An arginine projects from a helix at the heart of the binding site on the target, an anti-sigma factor antagonist from Gammaproteobacteria. Around it lie acidic residues, a hydrophobic patch and a strand. The binder is a 125-residue nanobody. All structures and binding effects described here are computed, not measured.

Target sequence: MNIEIETHNNYQVVKLYGEVDLSNSRSIKLDIIKLIKSKNNIIVDFTHLQYIDSSGMASLVEAFNEARENDTEFHIVGANGSPLQVLQLTRLNTVFNLADSVSAVSNNG

Starting nanobody: QVQLQESGGGLVQAGGSLRLSCTTSGFTSAWNIISWFRQAPGEEREFVGEIITDIDGTRYADSVKGRFTISRDNAKNTFYLQMNSLKTEDTAVYYCARAVAPGLPMSSLEAYDPWGQGTQVTVSS

Modelled complex:
């Protein structure tokens, strides 16, 4: 299981574990989009994410765009290691709102 | 400090076109979200459209989709709202605004700071 979803205040926190690549990125995207279409604000938690490639990042960009279409929030927390490096190399670290933690988002957005 | 100023408003006949400009200064970041809003008399400001500069991604309110286009000119630090097939219900003061952070709701007024002073668009029949 690469994903856990839990509620924190007005956010659905999607926790990613292990690796996100072509084998699972579409499934993860569809789960997030389903939450967005139900008007949920999303936090994607990278804290335990060990690896993500371009297919995984593309899936998250699609989810981000869906949040824009539904007028909801989209945040990434806990980015570190290789996933943070991928965000930086792709310059998605300036497109996504990167925060240290769930509480950092819920307090001051 | 980021500052925004709209220009290009005026009187136009229904069916006509008008291009608004949003001149920006004081940007300290290469990437921003710039949005256009409008406010008719007695109404709240409503979202018109956005451009996400990092990816040149645009989105529009349903009421203007297909008629309005947002673009930018990096050389002039200017964003444009091209308004075609104008209707009398498009009459409003038009504002441009900068999102305070990515990932906030695009139609929420509190997600934006600063705002321009506005430019009046009047569409006559």
């Amino acid at each position: 299981m690469n994903i856990e979803i839990e509620t924190h205040n007005n956010y659905q926190v999607v926790k990613l574990y292990g690796e996100v690549d072509l084998s699972n990125s579409r499934s993860i995207k569809l789960d997030i989009i389903k939450l967005i279409k139900s008007k949920n604000n999303i936090i994607v938690d990278f804290t335990h994410l060990q690896y993500i490639d371009s297919s995984g990042m593309a899936s998250l960009v699609e989810a981000f765009n869906e949040a824009r279409e539904n007028d909801t929030e989209f945040h990434i927390v806990g980015a570190n290691g290789s996933p943070l490096q991928v965000l930086q190399l792709t310059r998605l670290n300036t497109v996504f709102n990167l925060a240290d933690s769930v509480s950092a988002v819920s307090n001051n957005g | 400090q980021v500052q925004l100023q709209e220009s290009g408003g005026g009187l136009v006949q229904a069916g006509g076109s008008l291009r608004l400009s949003c001149t920006t200064s004081g940007f300290t970041s290469a990437w921003n979200i710039i949005s256009w809003f409008r406010q008719a008399p007695g109404e709240e400001r409503e979202f018109v459209g956005e451009i996400i500069t990092d990816i040149d991604g645009t989105r529009y309110a349903d009421s203007v989709k297909g008629r309005f286009t947002i673009s930018r000119d990096n050389a002039k630090n200017t964003f444009y709202l091209q308004m075609n097939s104008l209707k009398t219900e498009d009459t409003a003061v038009y504002y441009c605004a900068r999102a305070v952070a990515p990932g906030l709701p695009m139609s929420s007024l509190e997600a934006y700071d600063p705002w321009g002073q506005g430019t009046q668009v009047t569409v006559s029949s």

Numbering is sequential along each chain and follows no antibody scheme. Initially, the binder's CDR2 meets that arginine, R68, along with target F64, N65 and E69, while CDR3 runs along target D71 to F74. Mutations are always in the binder, and each mutant is compared with its parent, the best design so far.

G57T adds a side chain at a CDR2 position that has no steady contact with the target. With this mutation, binding is predicted to go up. T57 only grazes target N65, so the contacts explain little, though replacing a flexible glycine may steady the loop. The mutation is carried forward.

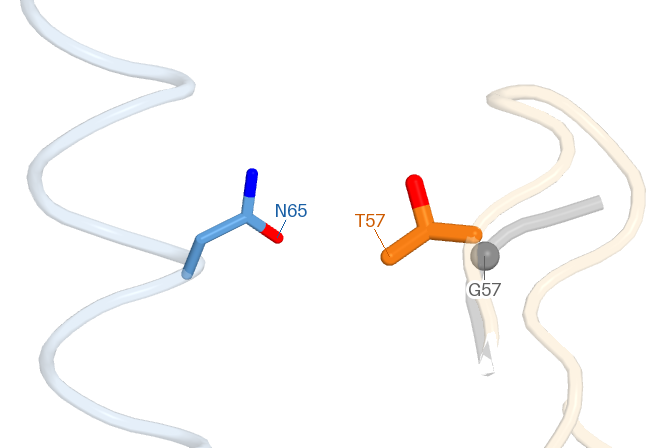
G57T beside target N65, with the old residue in gray, the new one in orange and the target's residues in blue. Throughout, dashed lines are the polar contacts of just the one model drawn; some don't hold up in repeat predictions, and the text doesn't count them.

Y112D replaces a CDR3 tyrosine that lightly touches target R68. It likely makes the nanobody a far looser binder in the model. No reliable pose emerges, although an acid might seem suited to a nearby arginine. The aromatic ring may matter more as a support for CDR3 than as a contact.

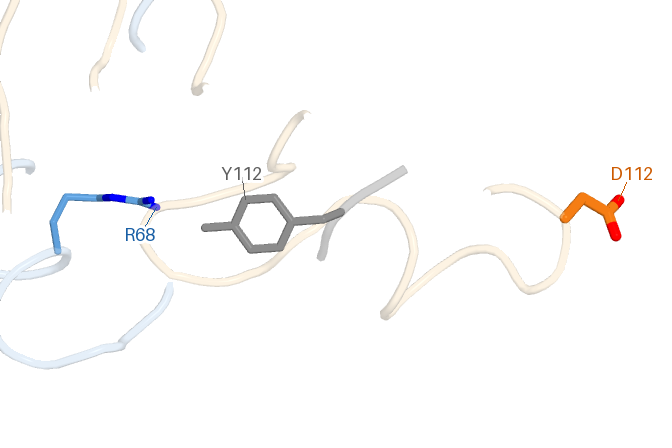
Y112D, overlaid on the parent's pose, with target R68.

G103A+Y112D also changes a CDR3 glycine whose backbone hydrogen-bonds to that of target F74. The pair is predicted to strongly disfavor complex formation, and the binder cannot be placed with confidence. Since Y112D does this alone, the alanine's effect is unknown.

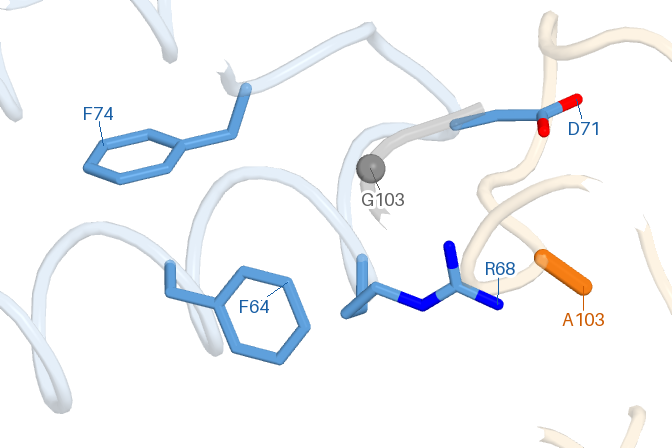
G103A, overlaid on the parent's pose, with target F64, R68, D71 and F74.

E50Q removes the charge from the CDR2 glutamate that forms a salt bridge with target R68. Predicted binding drops sharply, leaving no well-defined pose. Glutamine has nearly the same size and can still form hydrogen bonds, which suggests that the negative charge itself is needed.

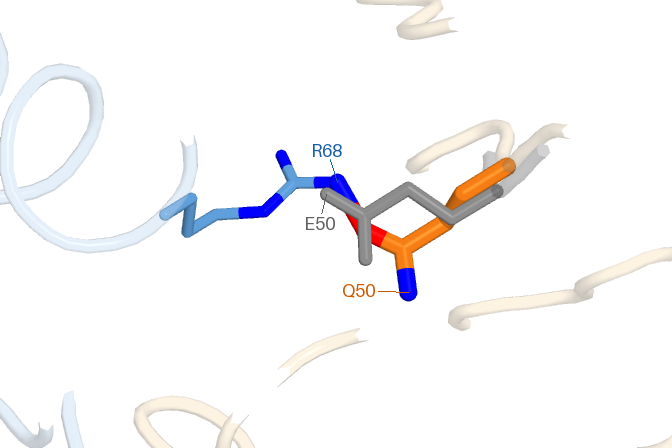
E50Q with target R68.

E50R+G103A reverses the charge facing target R68 and adds a methyl group to the glycine paired with target F74. The mutant is expected to bind far more loosely than the parent, and its placement is uncertain. Repulsion between the arginines is a plausible cause, although the two mutations are not separated.

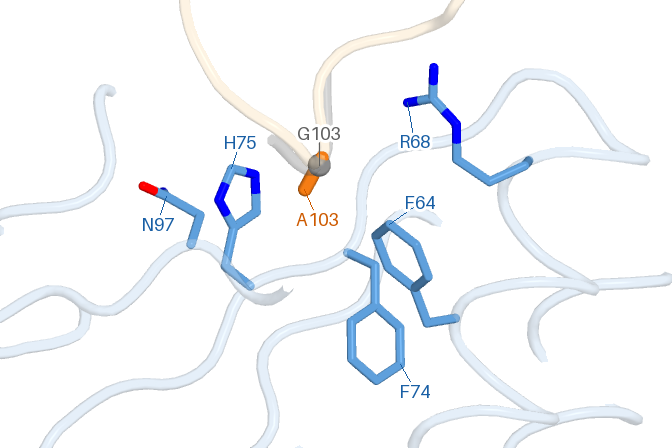
G103A from E50R+G103A, overlaid on the parent's pose, with target F64, R68, F74, H75 and N97.

E50Q+P105Y alters both the partner of target R68 and a CDR3 proline resting against target D71 and E73. In the prediction, this strongly disfavors the complex. Again no dependable pose appears. E50Q is enough to account for that, so little can be said of the tyrosine.

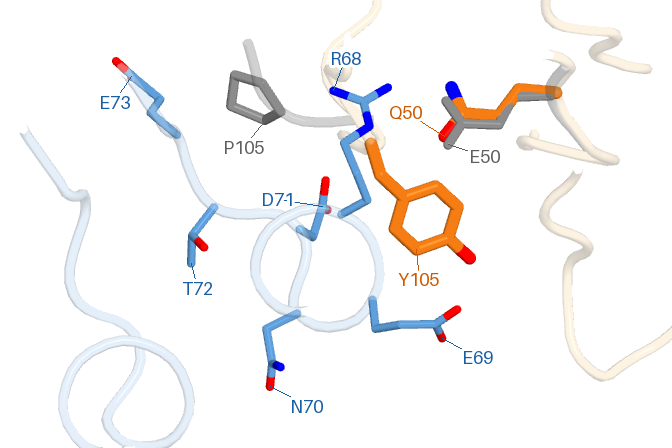
E50Q+P105Y, overlaid on the parent's pose, with target R68 through E73.

M106P replaces a CDR3 methionine that lies against target R68 and makes a backbone hydrogen bond to target D71. Computed binding rises substantially. P106 gives up that bond but fits against both residues. Elsewhere, binder N32 gains a hydrogen bond to the backbone of target T94, and binder E50 and I52 settle against target R68 and V95, respectively. Some contacts lapse, including the backbone bond from binder L104 to R68. Proline restricts the backbone and may hold CDR3 in a shape that suits the site. M106P joins G57T in the parent.

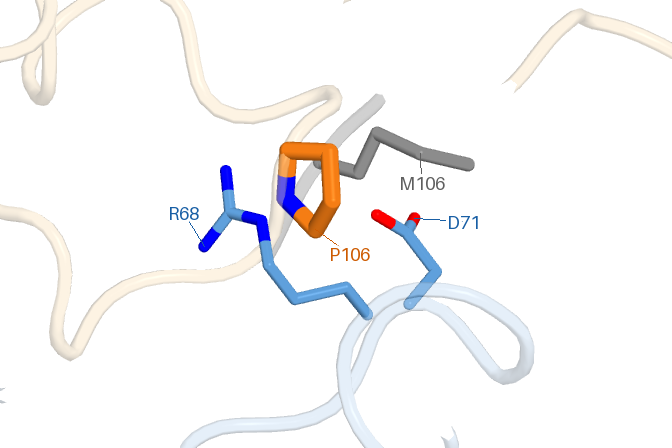
M106P with target R68 and D71.

I33N puts a polar amide in place of a CDR1 isoleucine that only brushes target R68. The result is predicted to be a much looser binder, with no reliable pose. So slight a contact does not explain the loss, but the isoleucine may provide hydrophobic support between the binding loops.

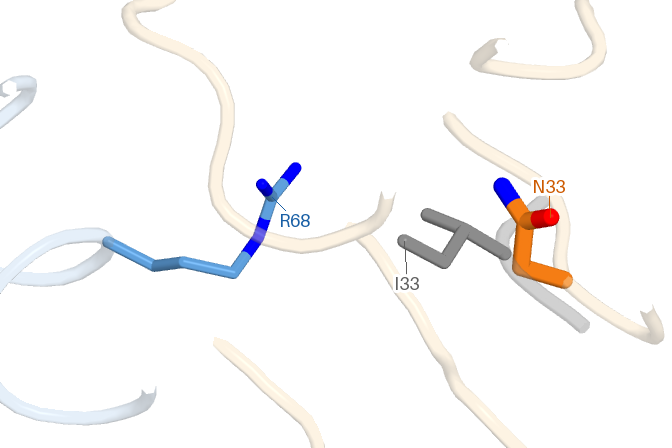
I33N, overlaid on the parent's pose, with target R68.

P105H changes the proline that now lies across target D71, T72 and E73. It is predicted to strongly disfavor complex formation. H105 still contacts T72 and E73 and adds hydrogen bonds to E73 and the D71 backbone, while binder L104 loses its contact with E73. The new bonds apparently cannot make up for the fit and rigidity of proline.

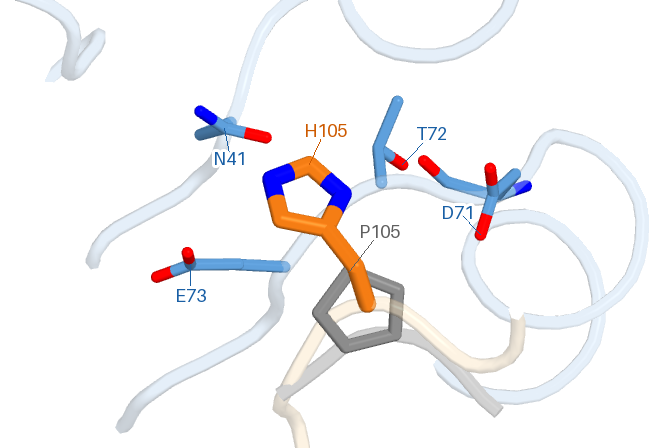
P105H with target N41, D71, T72 and E73.

I55Y+P105L replaces that proline together with a CDR2 isoleucine nestled against target V61, F64 and V95. Modelled binding falls steeply, and no pose can be trusted. Crowding at the hydrophobic patch, a more flexible CDR3 or both could be responsible.

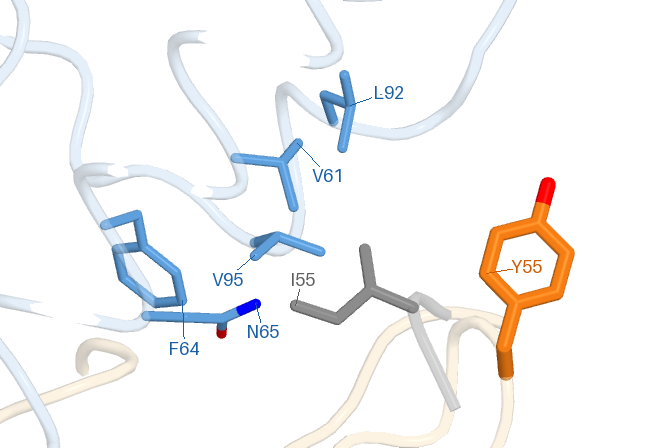
I55Y from I55Y+P105L, overlaid on the parent's pose, with target V61, F64, N65, L92 and V95.

S29H+G103K changes a CDR1 serine in marginal contact with target R91 and the glycine bonded to target F74. The mutant is predicted to bind more loosely than the parent. H29 makes no lasting contact, and K103 leans on target N97 but lacks the backbone bond to F74. Nearby contacts rearrange, with binder L104 replacing P102 as a backbone partner of target R68. Lost pairing with the strand is a likely cause, though S29H may contribute.

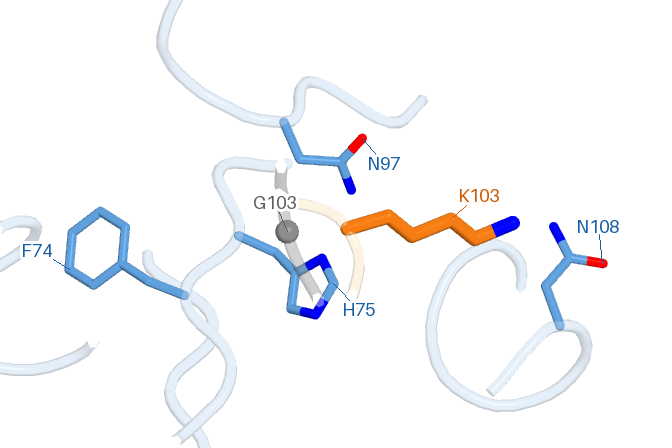
G103K with target F74, H75, N97 and N108.

I55Y alone places a larger, aromatic residue at the position touching target V61, F64 and V95. The computed effect is to strongly disfavor the complex. The pose shifts and Y55 has no steady partner. Binder N32 loses its bond to target T94, and binder E50 and I52 lose their packing against target R68 and F64. The patch seems to lack room for a tyrosine ring.

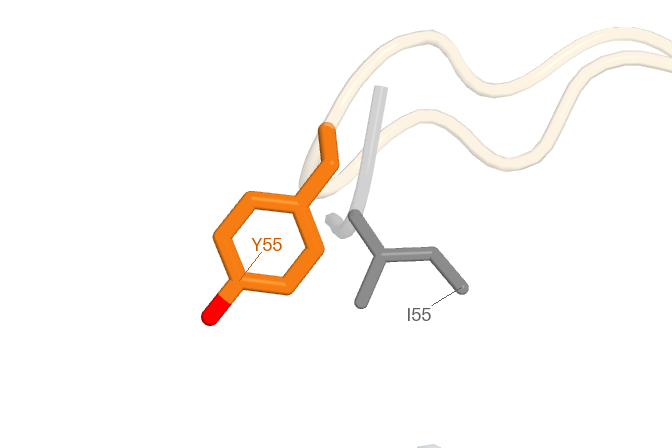
I55Y, with the parent overlaid on the mutant's pose and no target residue near enough to draw.

D54L+A101N replaces a CDR2 aspartate that forms a salt bridge with target R91 and a hydrogen bond with target T94, plus a CDR3 alanine with no stable contact. Binding is predicted to go up. L54 packs against target R91, L92 and V95, while N101 just reaches target N97. Covering more hydrophobic surface may be worth more than polar bonds that compete with water, but neither mutation is tested alone. Both are carried forward.

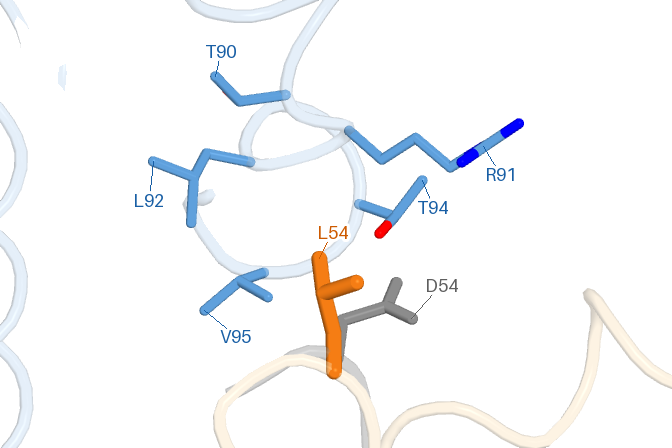
D54L with target T90, R91, L92, T94 and V95.

L54D+R59S removes that leucine from target R91, L92 and V95 and shortens a CDR2 arginine. Binder R59 forms a salt bridge with target E69, bonds to the backbone of target N65 and lies against target R68 despite their like charges. The mutant is expected to be a looser binder. D54 does not recover its earlier contacts, and S59 scarcely reaches E69. Both positions lose interactions, so either may contribute.

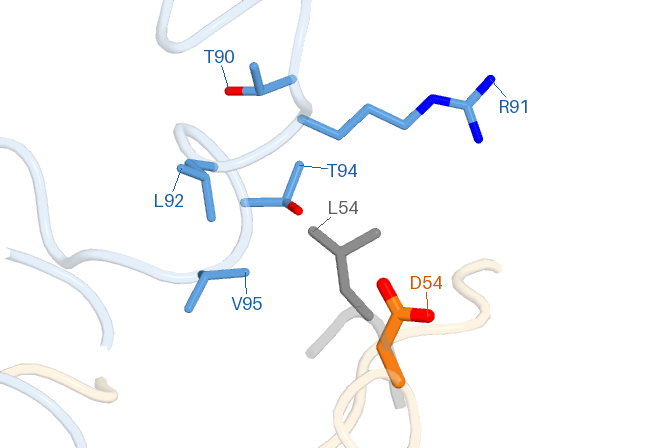
L54D with target T90, R91, L92, T94 and V95.

T57N+G103E changes the threonine grazing target N65 and the glycine whose backbone now bonds to both target F74 and H75. The pair is predicted to strongly disfavor complex formation, and no clear pose results. Glutamate could crowd the strand and repel target E73, although a role for T57N is not excluded.

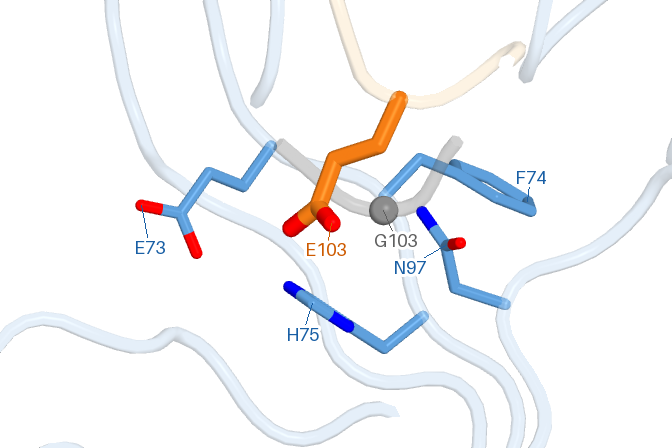
G103E with target E73, F74, H75 and N97.

G103T on its own gives a branched side chain to the residue paired with target F74 and H75. Predicted binding goes down sharply. T103 touches target H75 and N97, but the backbone bonds are gone, and binder I55 and L104 lose contact with target V95 and E73, respectively. Glycine probably lets the loop approach the strand more closely than any substitute tried.

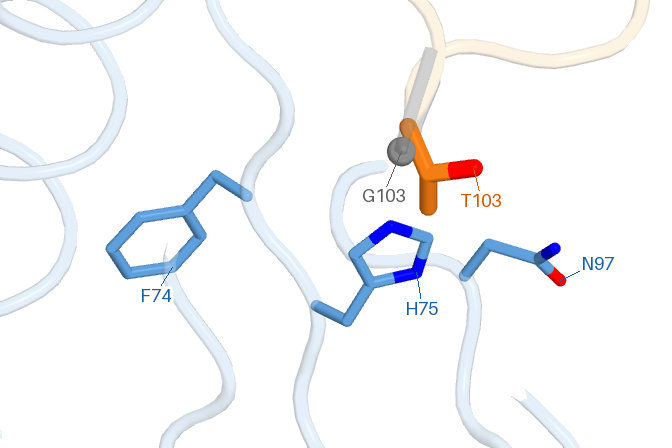
G103T with target F74, H75 and N97.

I33L+Y112F alters two residues that lightly touch target R68, with I33 also brushing target V95. The mutant is predicted to bind neither more tightly nor more loosely than the parent. L33 still grazes R68, while F112 has no persistent contact. Set beside I33N and Y112D, this suggests that hydrophobic bulk matters here and the tyrosine hydroxyl is dispensable. The parent is retained.

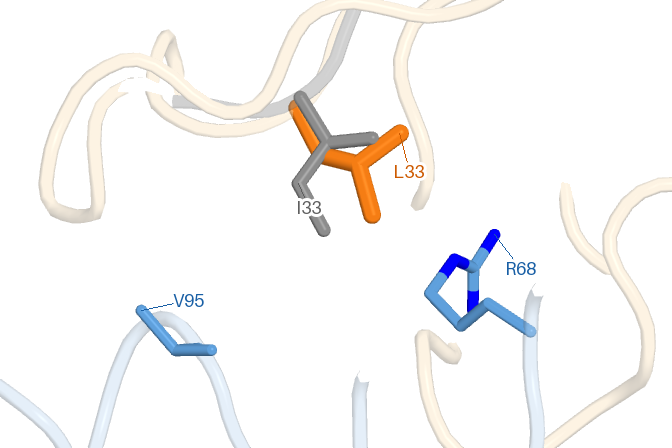
I33L with target R68 and V95.

The best design overall carries D54L+G57T+A101N+M106P and is predicted to bind far better than the starting nanobody, with a confidently modelled interface.

Final sequence: QVQLQESGGGLVQAGGSLRLSCTTSGFTSAWNIISWFRQAPGEEREFVGEIITLIDTTRYADSVKGRFTISRDNAKNTFYLQMNSLKTEDTAVYYCARAVNPGLPPSSLEAYDPWGQGTQVTVSS

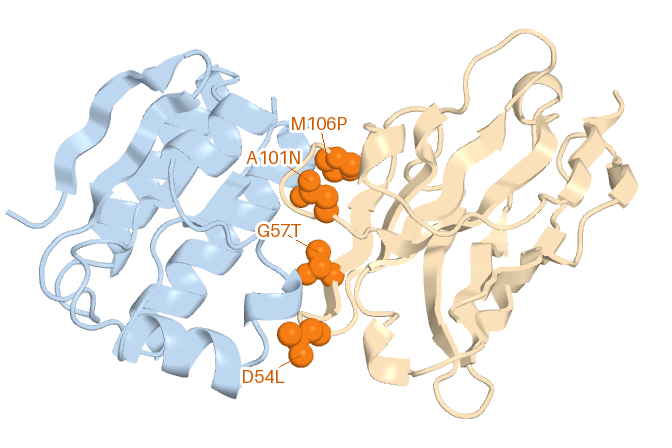
The final complex, with the target in pale blue, the binder in pale orange and side chains that differ from the start as orange spheres.

Against this target, the predictions favor a binder built around R68, with a negatively charged E50 opposite it and binder R59 and K65 pairing with the neighboring target E69. They favor aliphatic side chains at binder positions 52, 54 and 55 to cover target V61, F64, L92 and V95, although the evidence for L54 comes from double mutants. At the edges of this region, binder N32 hydrogen-bonds to target T94, and threonine is preferred to glycine at binder position 57. In CDR3, the preferred residues are G103, for backbone pairing with target F74, and P105 and P106 against the target's D71 loop, where binder S107 adds hydrogen bonds.

The changes predicted to weaken binding are removing the charge at binder position 50, placing tyrosine at 55, adding a side chain at 103 and giving up proline at 105, even for extra hydrogen bonds. Small polar or charged residues are also best avoided at binder positions 33 and 112, which appear to need hydrophobic side chains although they hardly touch the target.